# Editing an antibody against a PepSY-like domain

The starting design is an antibody Fv that sits across the strands and loops of a beta-lactamase-inhibitor-like PepSY-like domain-containing protein from unclassified Sphingobacteriales. Its heavy chain (HC) makes most of the contact, with a little help from the light chain (LC). All structures and outcomes here come from computation, not measurement.

Target: MKNLILLAALFLSINAFAADKNPTVSDRVLKTFNQLFADAQDVHWSSIGKYTEASFKNGDVRTRAFLDKKGVLVKTIRYYNEEGLPFDVLYKVKKAYTRHDIWGVVEVSDCKATSYRITLKDHKNWYHVDVDAQGDIMLYKKYKRADA

Starting design: VH: QVQLQQSDAELVKPGASVKISCKASGYTFTSYFMHWVKQKPEQGLEWIGYIYPIFDTTKYNEKFKGKATLTADKSSSTAYMQLNSLTSEDSAVYFCKMGLYLYWGQGTTLTVSS VL: DIVMTQSQKFMSTSLGNRVSVTCKASQNIYGLLAWFQQKPGQSPKTLIYSASNRASGVPDRFTGSGSGTDFTLTINNVQSEDLAEYFCQQSYSSTPTFGGGTKLEIK

Predicted structure:
Amino acid sequence: MKNLILLAALFLSINAFAADKNPTVSDRVLKTFNQLFADAQDVHWSSIGKYTEASFKNGDVRTRAFLDKKGVLVKTIRYYNEEGLPFDVLYKVKKAYTRHDIWGVVEVSDCKATSYRITLKDHKNWYHVDVDAQGDIMLYKKYKRADA
Amino acid sequence: QVQLQQSDAELVKPGASVKISCKASGYTFTSYFMHWVKQKPEQGLEWIGYIYPIFDTTKYNEKFKGKATLTADKSSSTAYMQLNSLTSEDSAVYFCKMGLYLYWGQGTTLTVSS
Amino acid sequence: DIVMTQSQKFMSTSLGNRVSVTCKASQNIYGLLAWFQQKPGQSPKTLIYSASNRASGVPDRFTGSGSGTDFTLTINNVQSEDLAEYFCQQSYSSTPTFGGGTKLEIK
Repeated sequence: MKNLILLAALFLSINAFAADKNPTVSDRVLKTFNQLFADAQDVHWSSIGKYTEASFKNGDVRTRAFLDKKGVLVKTIRYYNEEGLPFDVLYKVKKAYTRHDIWGVVEVSDCKATSYRITLKDHKNWYHVDVDAQGDIMLYKKYKRADA
Repeated sequence: QVQLQQSDAELVKPGASVKISCKASGYTFTSYFMHWVKQKPEQGLEWIGYIYPIFDTTKYNEKFKGKATLTADKSSSTAYMQLNSLTSEDSAVYFCKMGLYLYWGQGTTLTVSS
Repeated sequence: DIVMTQSQKFMSTSLGNRVSVTCKASQNIYGLLAWFQQKPGQSPKTLIYSASNRASGVPDRFTGSGSGTDFTLTINNVQSEDLAEYFCQQSYSSTPTFGGGTKLEIK
């Protein structure tokens, strides 16, 4: 089985990369991350400017967490469906778009405020709406569904 | 305490351009829509567009495409509106407006005269 | 564009009275409507957002109601400081639009 042997060698090389996943992650960052995201799975680390980014799953929620050199969480980006929305935001969106389905949510949070980009659909169209930290809703983009 | 401080009144000639500033303080500038609104004497309010700094997006009223350009400087928490090819129809008071429905700038009067 | 119509351009009333300012949308805007107050020589001030939510610091005598196409700002127990122009605005569409305004005078 020539293909099976080749795949096994490839997996060994990939497993060797696991030792490189955290060469730049400080103890302060790891401590904060483990305290805040104890149930995180599939964690991948990278560097972005002066920040350390963790990309992971917390349940079904894909999360990107950005920490500074002091191990302070400065920003999160979370990807989820309507069930992850705060009630006030969900209520406002449902009240404005009563015949639409919420397909997905991008949440951006920092220490002071949370903002959302929400994708909705109806039978004919996709809708991208932005929701600011006060819950104001703006339609950003509308386009016809190819999958209708 | 939220404050939107706009630049001073402008008197300009037709055909010129002007850049109006709106400096925000007391809140997280990047996380709220910043709208711009035109008000002519004895006329209603007209929405020009918004900038949403956290996603770096802008949206314009079709009437103002090519007339207005919205930008923001995140480091100074300042929004800008540039108005091009000025005519007397552009004479108005211009407001910046935070997406919190609570806060409007003090307004910037633009006078375009020959 | 969604046309916002305030059919009453001028209203006159007495202190303590109840007045209603109306706003009609040319199509369903659900509840995405705000009310603004502009006193003479001042910038607008937000009174009501999302049709019925009072902005912080706005007295209880201001109430917003309605949904769909028909909206009302009710001012109970009108005070002298309520001398102003009142505007509605929809934010449902990608181009928010304002009503033409209603000037309230107090006798």

Numbering runs sequentially along each chain, with no antibody scheme. Binder residues are marked HC or LC, and unmarked residues belong to the target. HC F33 lies against D130, V131, D132, D136 and M138, while HC H35, HC W47, HC Y50 and LC P96 gather around M138. HC I54 and HC F55 cover V108. Each trial is compared with the baseline, the best design so far.

## Trial 1

What happens with Y to Q at HC position 52 and Y to D at LC position 30? The design ranks far lower. In CDR-H2, HC Y52 hydrogen-bonds to S115 and the V131 backbone while resting on D130 and D132, whereas LC Y30 only grazes K95. The variant cannot be placed reliably on the target, so its contacts are unknown and neither edit can be singled out.

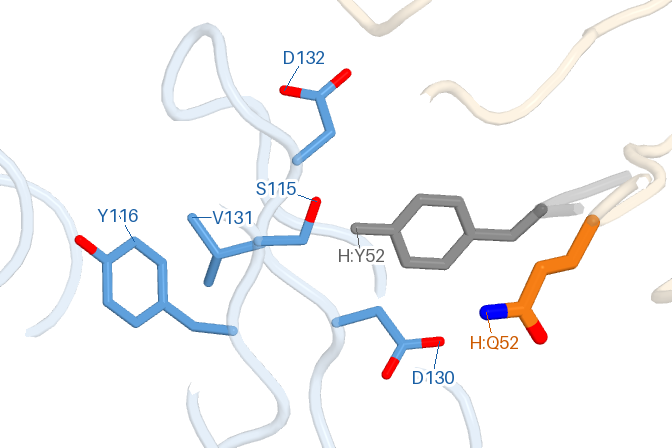
Y to Q at HC position 52, overlaid on the baseline pose near S115, D130 and D132, with the old side chain gray, the new one orange and target residues blue. In every panel, a dashed line is a polar contact in that particular model; the description keeps to bonds found in a majority of the models.

## Trial 2

How does CDR-L3 take Y to K at LC position 92 and S to E at LC position 94? The pair is computed to be strongly unfavorable. LC Y92 brushes A96 in the baseline, and LC S94 rests on L139. New charges beside these nonpolar residues may be costly, though there is no dependable pose to confirm it.

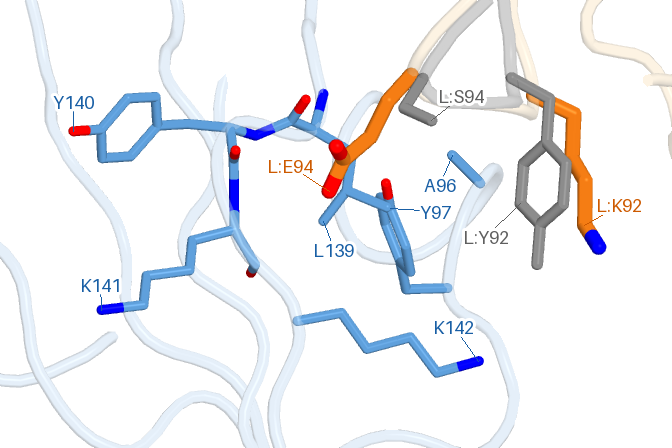
Y to K at LC position 92 and S to E at LC position 94, overlaid on the baseline pose near A96 and L139.

## Trial 3

What about S to D at HC position 31 with S to Q at LC position 94? This variant underperforms badly in silico. HC S31, in CDR-H1, forms a backbone-to-backbone hydrogen bond with A133, and LC S94 meets L139. The new contacts are uncertain. Aspartate could in principle keep that bond, so repulsion from nearby D110 or crowding by the glutamine are possible explanations.

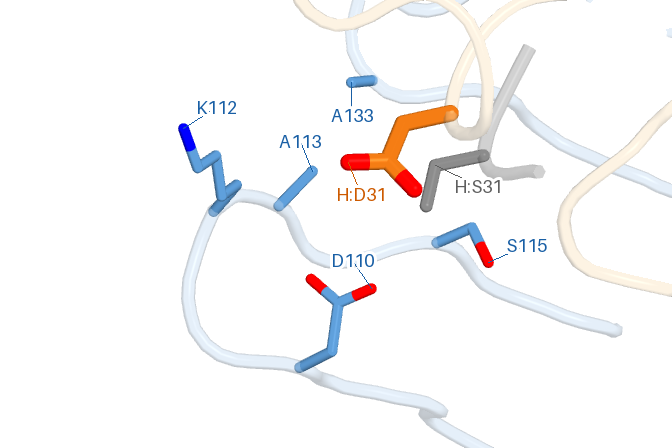
S to D at HC position 31, with D110, K112 and A133.

## Trial 4

Where do L to I at HC position 100 and S to Q at LC position 91 leave the design? It ranks lower. The original residues, in CDR-H3 and CDR-L3, only skim D136 and I137 respectively, and the variant has no trustworthy pose. Such faint contacts do not explain the drop.

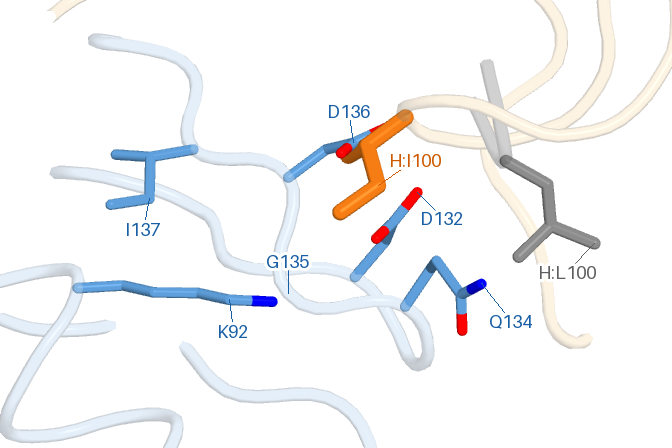
L to I at HC position 100, overlaid on the baseline pose near D136 and I137.

## Trial 5

What follows from Y to R at HC position 52 and Y to F at LC position 30? The result is computed to be very unfavorable. Arginine might seem a natural partner for D130 and D132, where HC Y52 sits, but no convincing pose emerges. Its long side chain may fit poorly, although the accompanying loss of a hydroxyl near K95 is not tested separately.

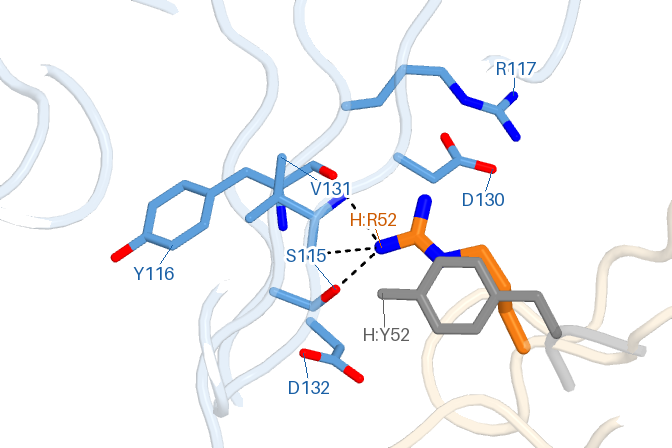
Y to R at HC position 52, with S115, R117, D130 and D132.

## Trial 6

How do Y to N at HC position 32 and Y to L at LC position 30 fare? They underperform the baseline in silico. The HC Y32 ring lies on the loop residues A133 and Q134, which a smaller asparagine may cover less well. With the new pose unresolved, the LC edit near K95 could also be responsible.

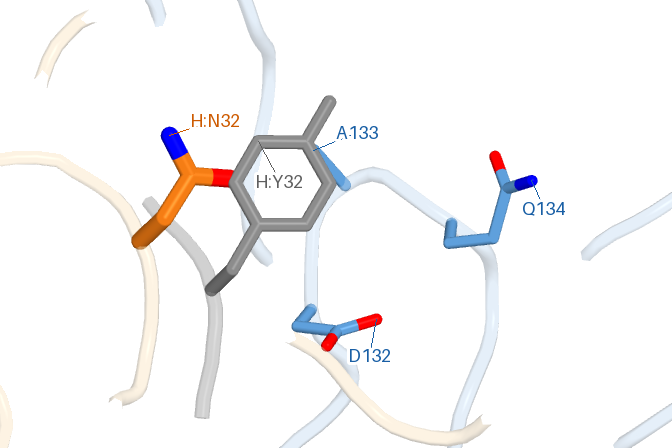
Y to N at HC position 32, overlaid on the baseline pose beside A133 and Q134.

## Trial 7

What is the effect of H to A at HC position 35 and I to N at HC position 54? The variant ranks much lower, so the starting design remains the baseline. HC H35 helps enclose M138, and HC I54 touches V108. The new arrangement is unclear, but both edits plausibly remove cover from hydrophobic side chains.

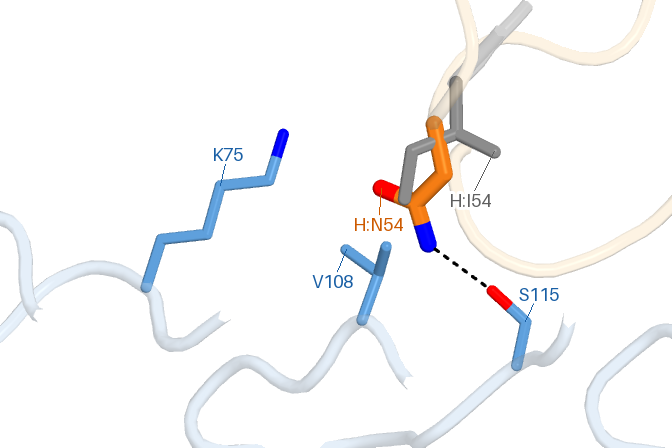
I to N at HC position 54, with K75, V108 and S115.

## Trial 8

What comes of Y to M at HC position 52 and S to G at LC position 94? This pair outperforms in silico and becomes the baseline. HC M52 gives up the tyrosine's hydrogen bonds but still rests on D132, while LC G94 hardly reaches M138 and L139.

Elsewhere, HC T30 gains a hydrogen bond to D110, HC I54 touches D110, and HC K59 bonds to the L139 backbone, though HC F33 loses V131. A flexible methionine and a tiny glycine may let the interface settle differently, but their shares cannot be separated.

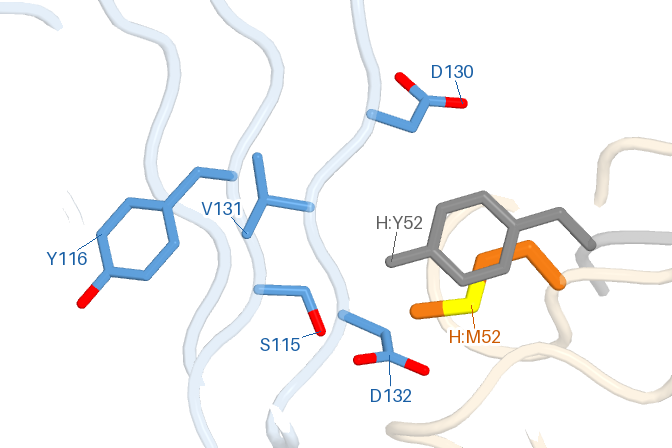
Y to M at HC position 52, with S115, D130, V131 and D132.

## Trial 9

How does CDR-H3 respond to Y to N at HC position 101 and L to G at HC position 102? The change is computed to be favorable, and both edits carry forward. Where HC Y101 simply leans on D136, HC N101 hydrogen-bonds to it. HC G102 gives up the leucine's contact with Q134. A small amide may suit the carboxylate better than a ring does, though the glycine could also help by relaxing the loop.

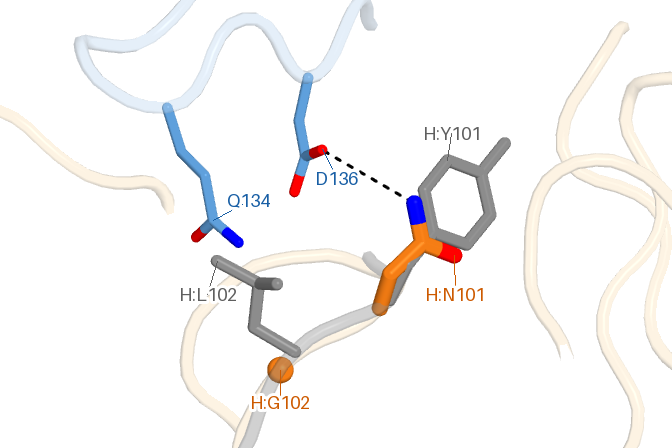
Y to N at HC position 101 and L to G at HC position 102, with Q134 and D136.

## Trial 10

What do F to L at HC position 33 and G to S at HC position 99 bring? The design ranks far below the baseline. HC F33 spans D130, D132, D136 and M138 and has a backbone hydrogen bond to D132, while HC G99 just reaches D132 and D136. No reliable pose results. Leucine may lack the ring's breadth, but the serine could contribute too.

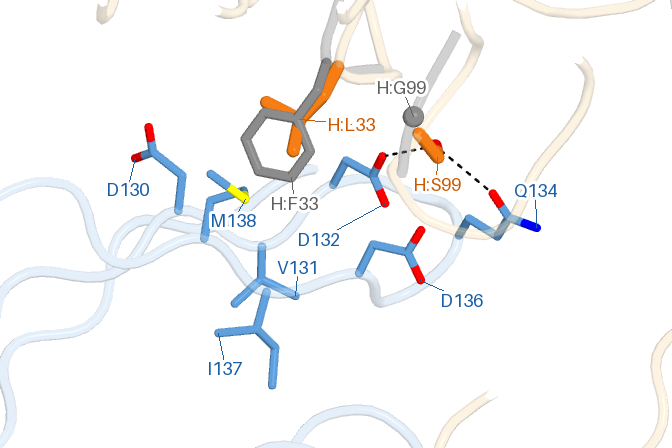
F to L at HC position 33 and G to S at HC position 99, with D130, D132, D136 and M138.

## Trial 11

And Y to F at HC position 50 with G to H at HC position 99? The variant ranks higher and takes over as the baseline. HC F50 keeps the contact with M138 without a hydroxyl, and HC H99 lies against D136 and hydrogen-bonds to it. HC F33 gains I137, while HC I54 leaves D110 and backbone bonds from HC S31 to S115 and HC L100 to D136 disappear. Either the less polar ring or the new bond could account for the gain.

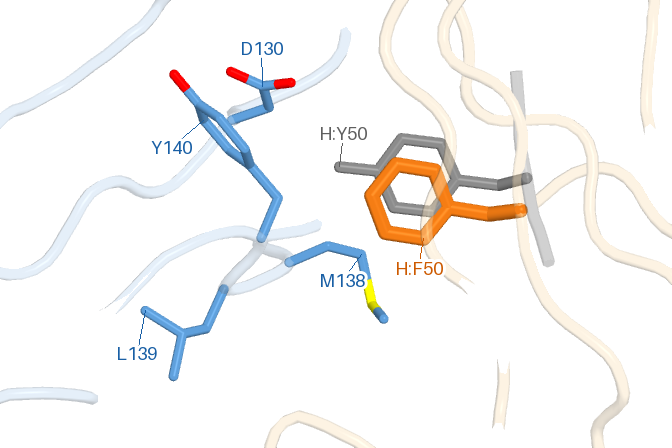
Y to F at HC position 50, with D130, M138 and Y140.

## Trial 12

What results from M to Q at HC position 52 and H to G at HC position 99? The ranking is about level, and the baseline stays. HC Q52 trades contact with D132 for hydrogen bonds to R117 and D130 and a contact with Y140. HC G99 loses the histidine's bond to D136, and several neighboring contacts shift. The effects may cancel, or both may be small. Glutamine at HC position 52 is tolerated here, so it cannot simply be blamed for trial 1.

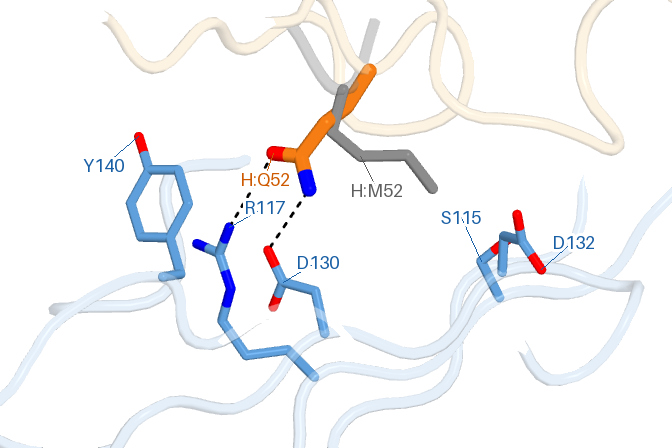
M to Q at HC position 52, with R117, D130, D132 and Y140.

## Trial 13

How does K to F at HC position 59 combine with H to G at HC position 99? The pair outperforms in silico, and both edits are kept. HC F59 loses the lysine's bond to the L139 backbone but stays against Y140. HC G99 only grazes Q134 and D136, yet HC L100 now rests on D136 and regains its backbone bond there.

Since the same return to glycine brings no net gain in trial 12, an aromatic partner for Y140 is a plausible contributor, though it is never tested alone.

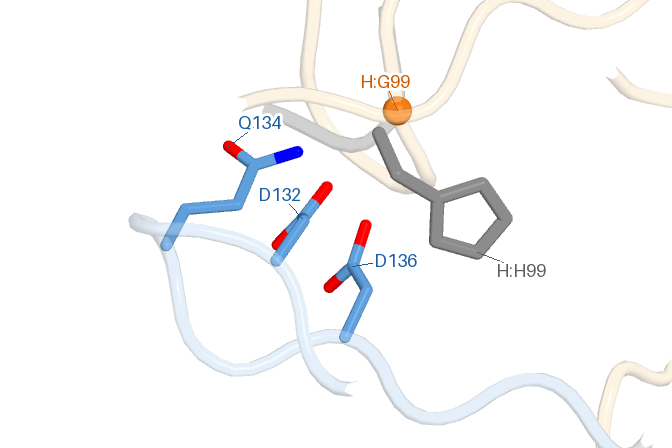
H to G at HC position 99, with D132, Q134 and D136.

## Trial 14

What happens in CDR-H2 with F to K at HC position 55 and T to W at HC position 57? The edits are computed to be highly unfavorable. HC F55 covers V108, S115, Y116, R117 and D130, while HC T57 hydrogen-bonds to R117 and D130 and touches Y140. The variant's placement is uncertain, but lysine would put a positive charge near R117, and bulky tryptophan lacks the threonine's hydroxyl.

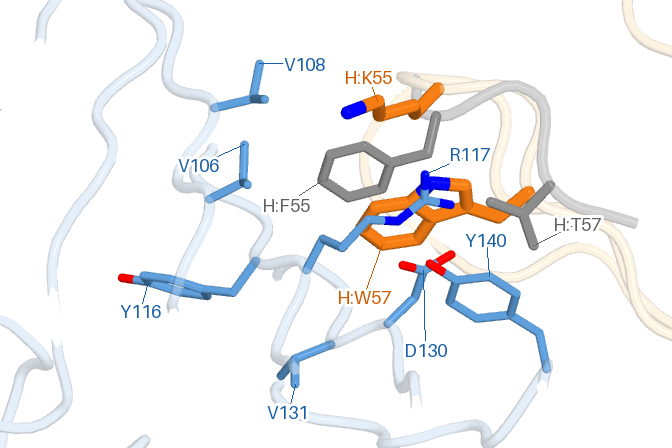
F to K at HC position 55 and T to W at HC position 57, overlaid on the baseline pose near V108, R117, D130 and Y140.

## Trial 15

Where do F to L at HC position 59 and L to N at HC position 100 land? They rank about the same as the baseline and are not adopted. HC L59 still meets Y140, suggesting that a ring is not essential there. HC N100 keeps both the contact with D136 and the hydrogen bond, which comes from the backbone and so need not depend on leucine.

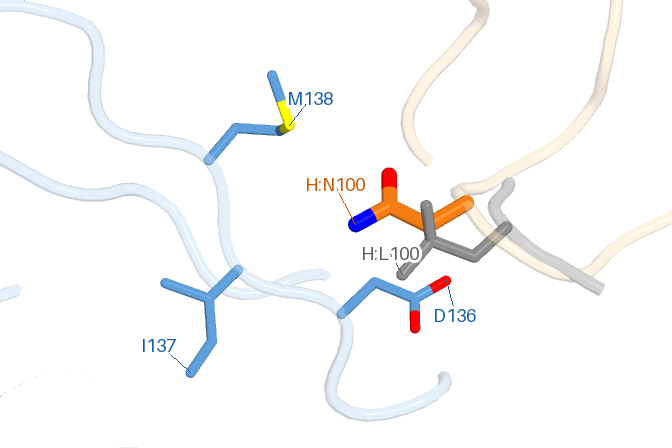
L to N at HC position 100, with D136, I137 and M138.

## The resulting design and what the target favors

The best design is the one from trial 13, which ranks far higher than the start and has a confidently predicted interface. It carries HC F50, HC M52, HC F59, HC N101, HC G102 and LC G94, with HC position 99 back at glycine.

Final design: VH: QVQLQQSDAELVKPGASVKISCKASGYTFTSYFMHWVKQKPEQGLEWIGFIMPIFDTTFYNEKFKGKATLTADKSSSTAYMQLNSLTSEDSAVYFCKMGLNGYWGQGTTLTVSS VL: DIVMTQSQKFMSTSLGNRVSVTCKASQNIYGLLAWFQQKPGQSPKTLIYSASNRASGVPDRFTGSGSGTDFTLTINNVQSEDLAEYFCQQSYSGTPTFGGGTKLEIK

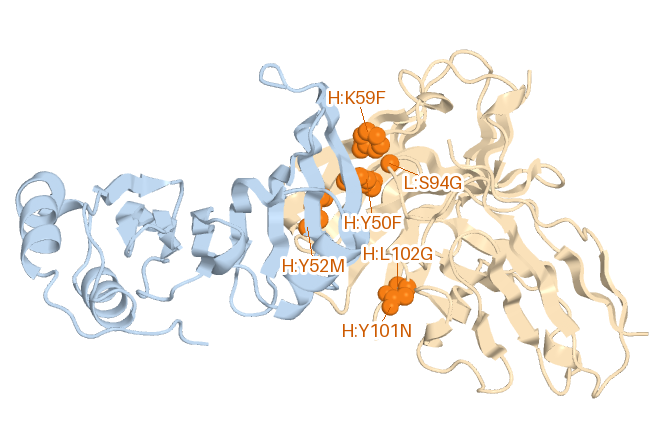
The whole final complex, with the target pale blue, the binder pale orange and side chains that differ from the start as orange spheres.

Because every trial pairs two edits, preferences at single positions are inferences. The predictions favor a largely aromatic enclosure for M138, built from HC F33, HC H35, HC W47, HC F50 and LC P96. They also favor hydrophobic cover for V108 from HC I54 and HC F55, a ring at HC position 32 against A133 and Q134, and phenylalanine or leucine at HC position 59 beside Y140.

The favored polar contacts are compact: HC T57 bonds to R117 and D130, and backbone bonds link HC S31 to A133, HC F33 to D132 and HC L100 to D136. HC position 52 accepts flexible, uncharged methionine or glutamine. Small residues are favored at HC positions 101 and 102 and LC position 94, although the HC N101 bond is not among the final design's main contacts.

The predictions argue against shrinking the rings at HC positions 32, 33 and 35, placing polar side chains over V108, adding bulk at HC position 57 or LC position 94, and introducing charge at HC positions 31 and 52 or in CDR-L3.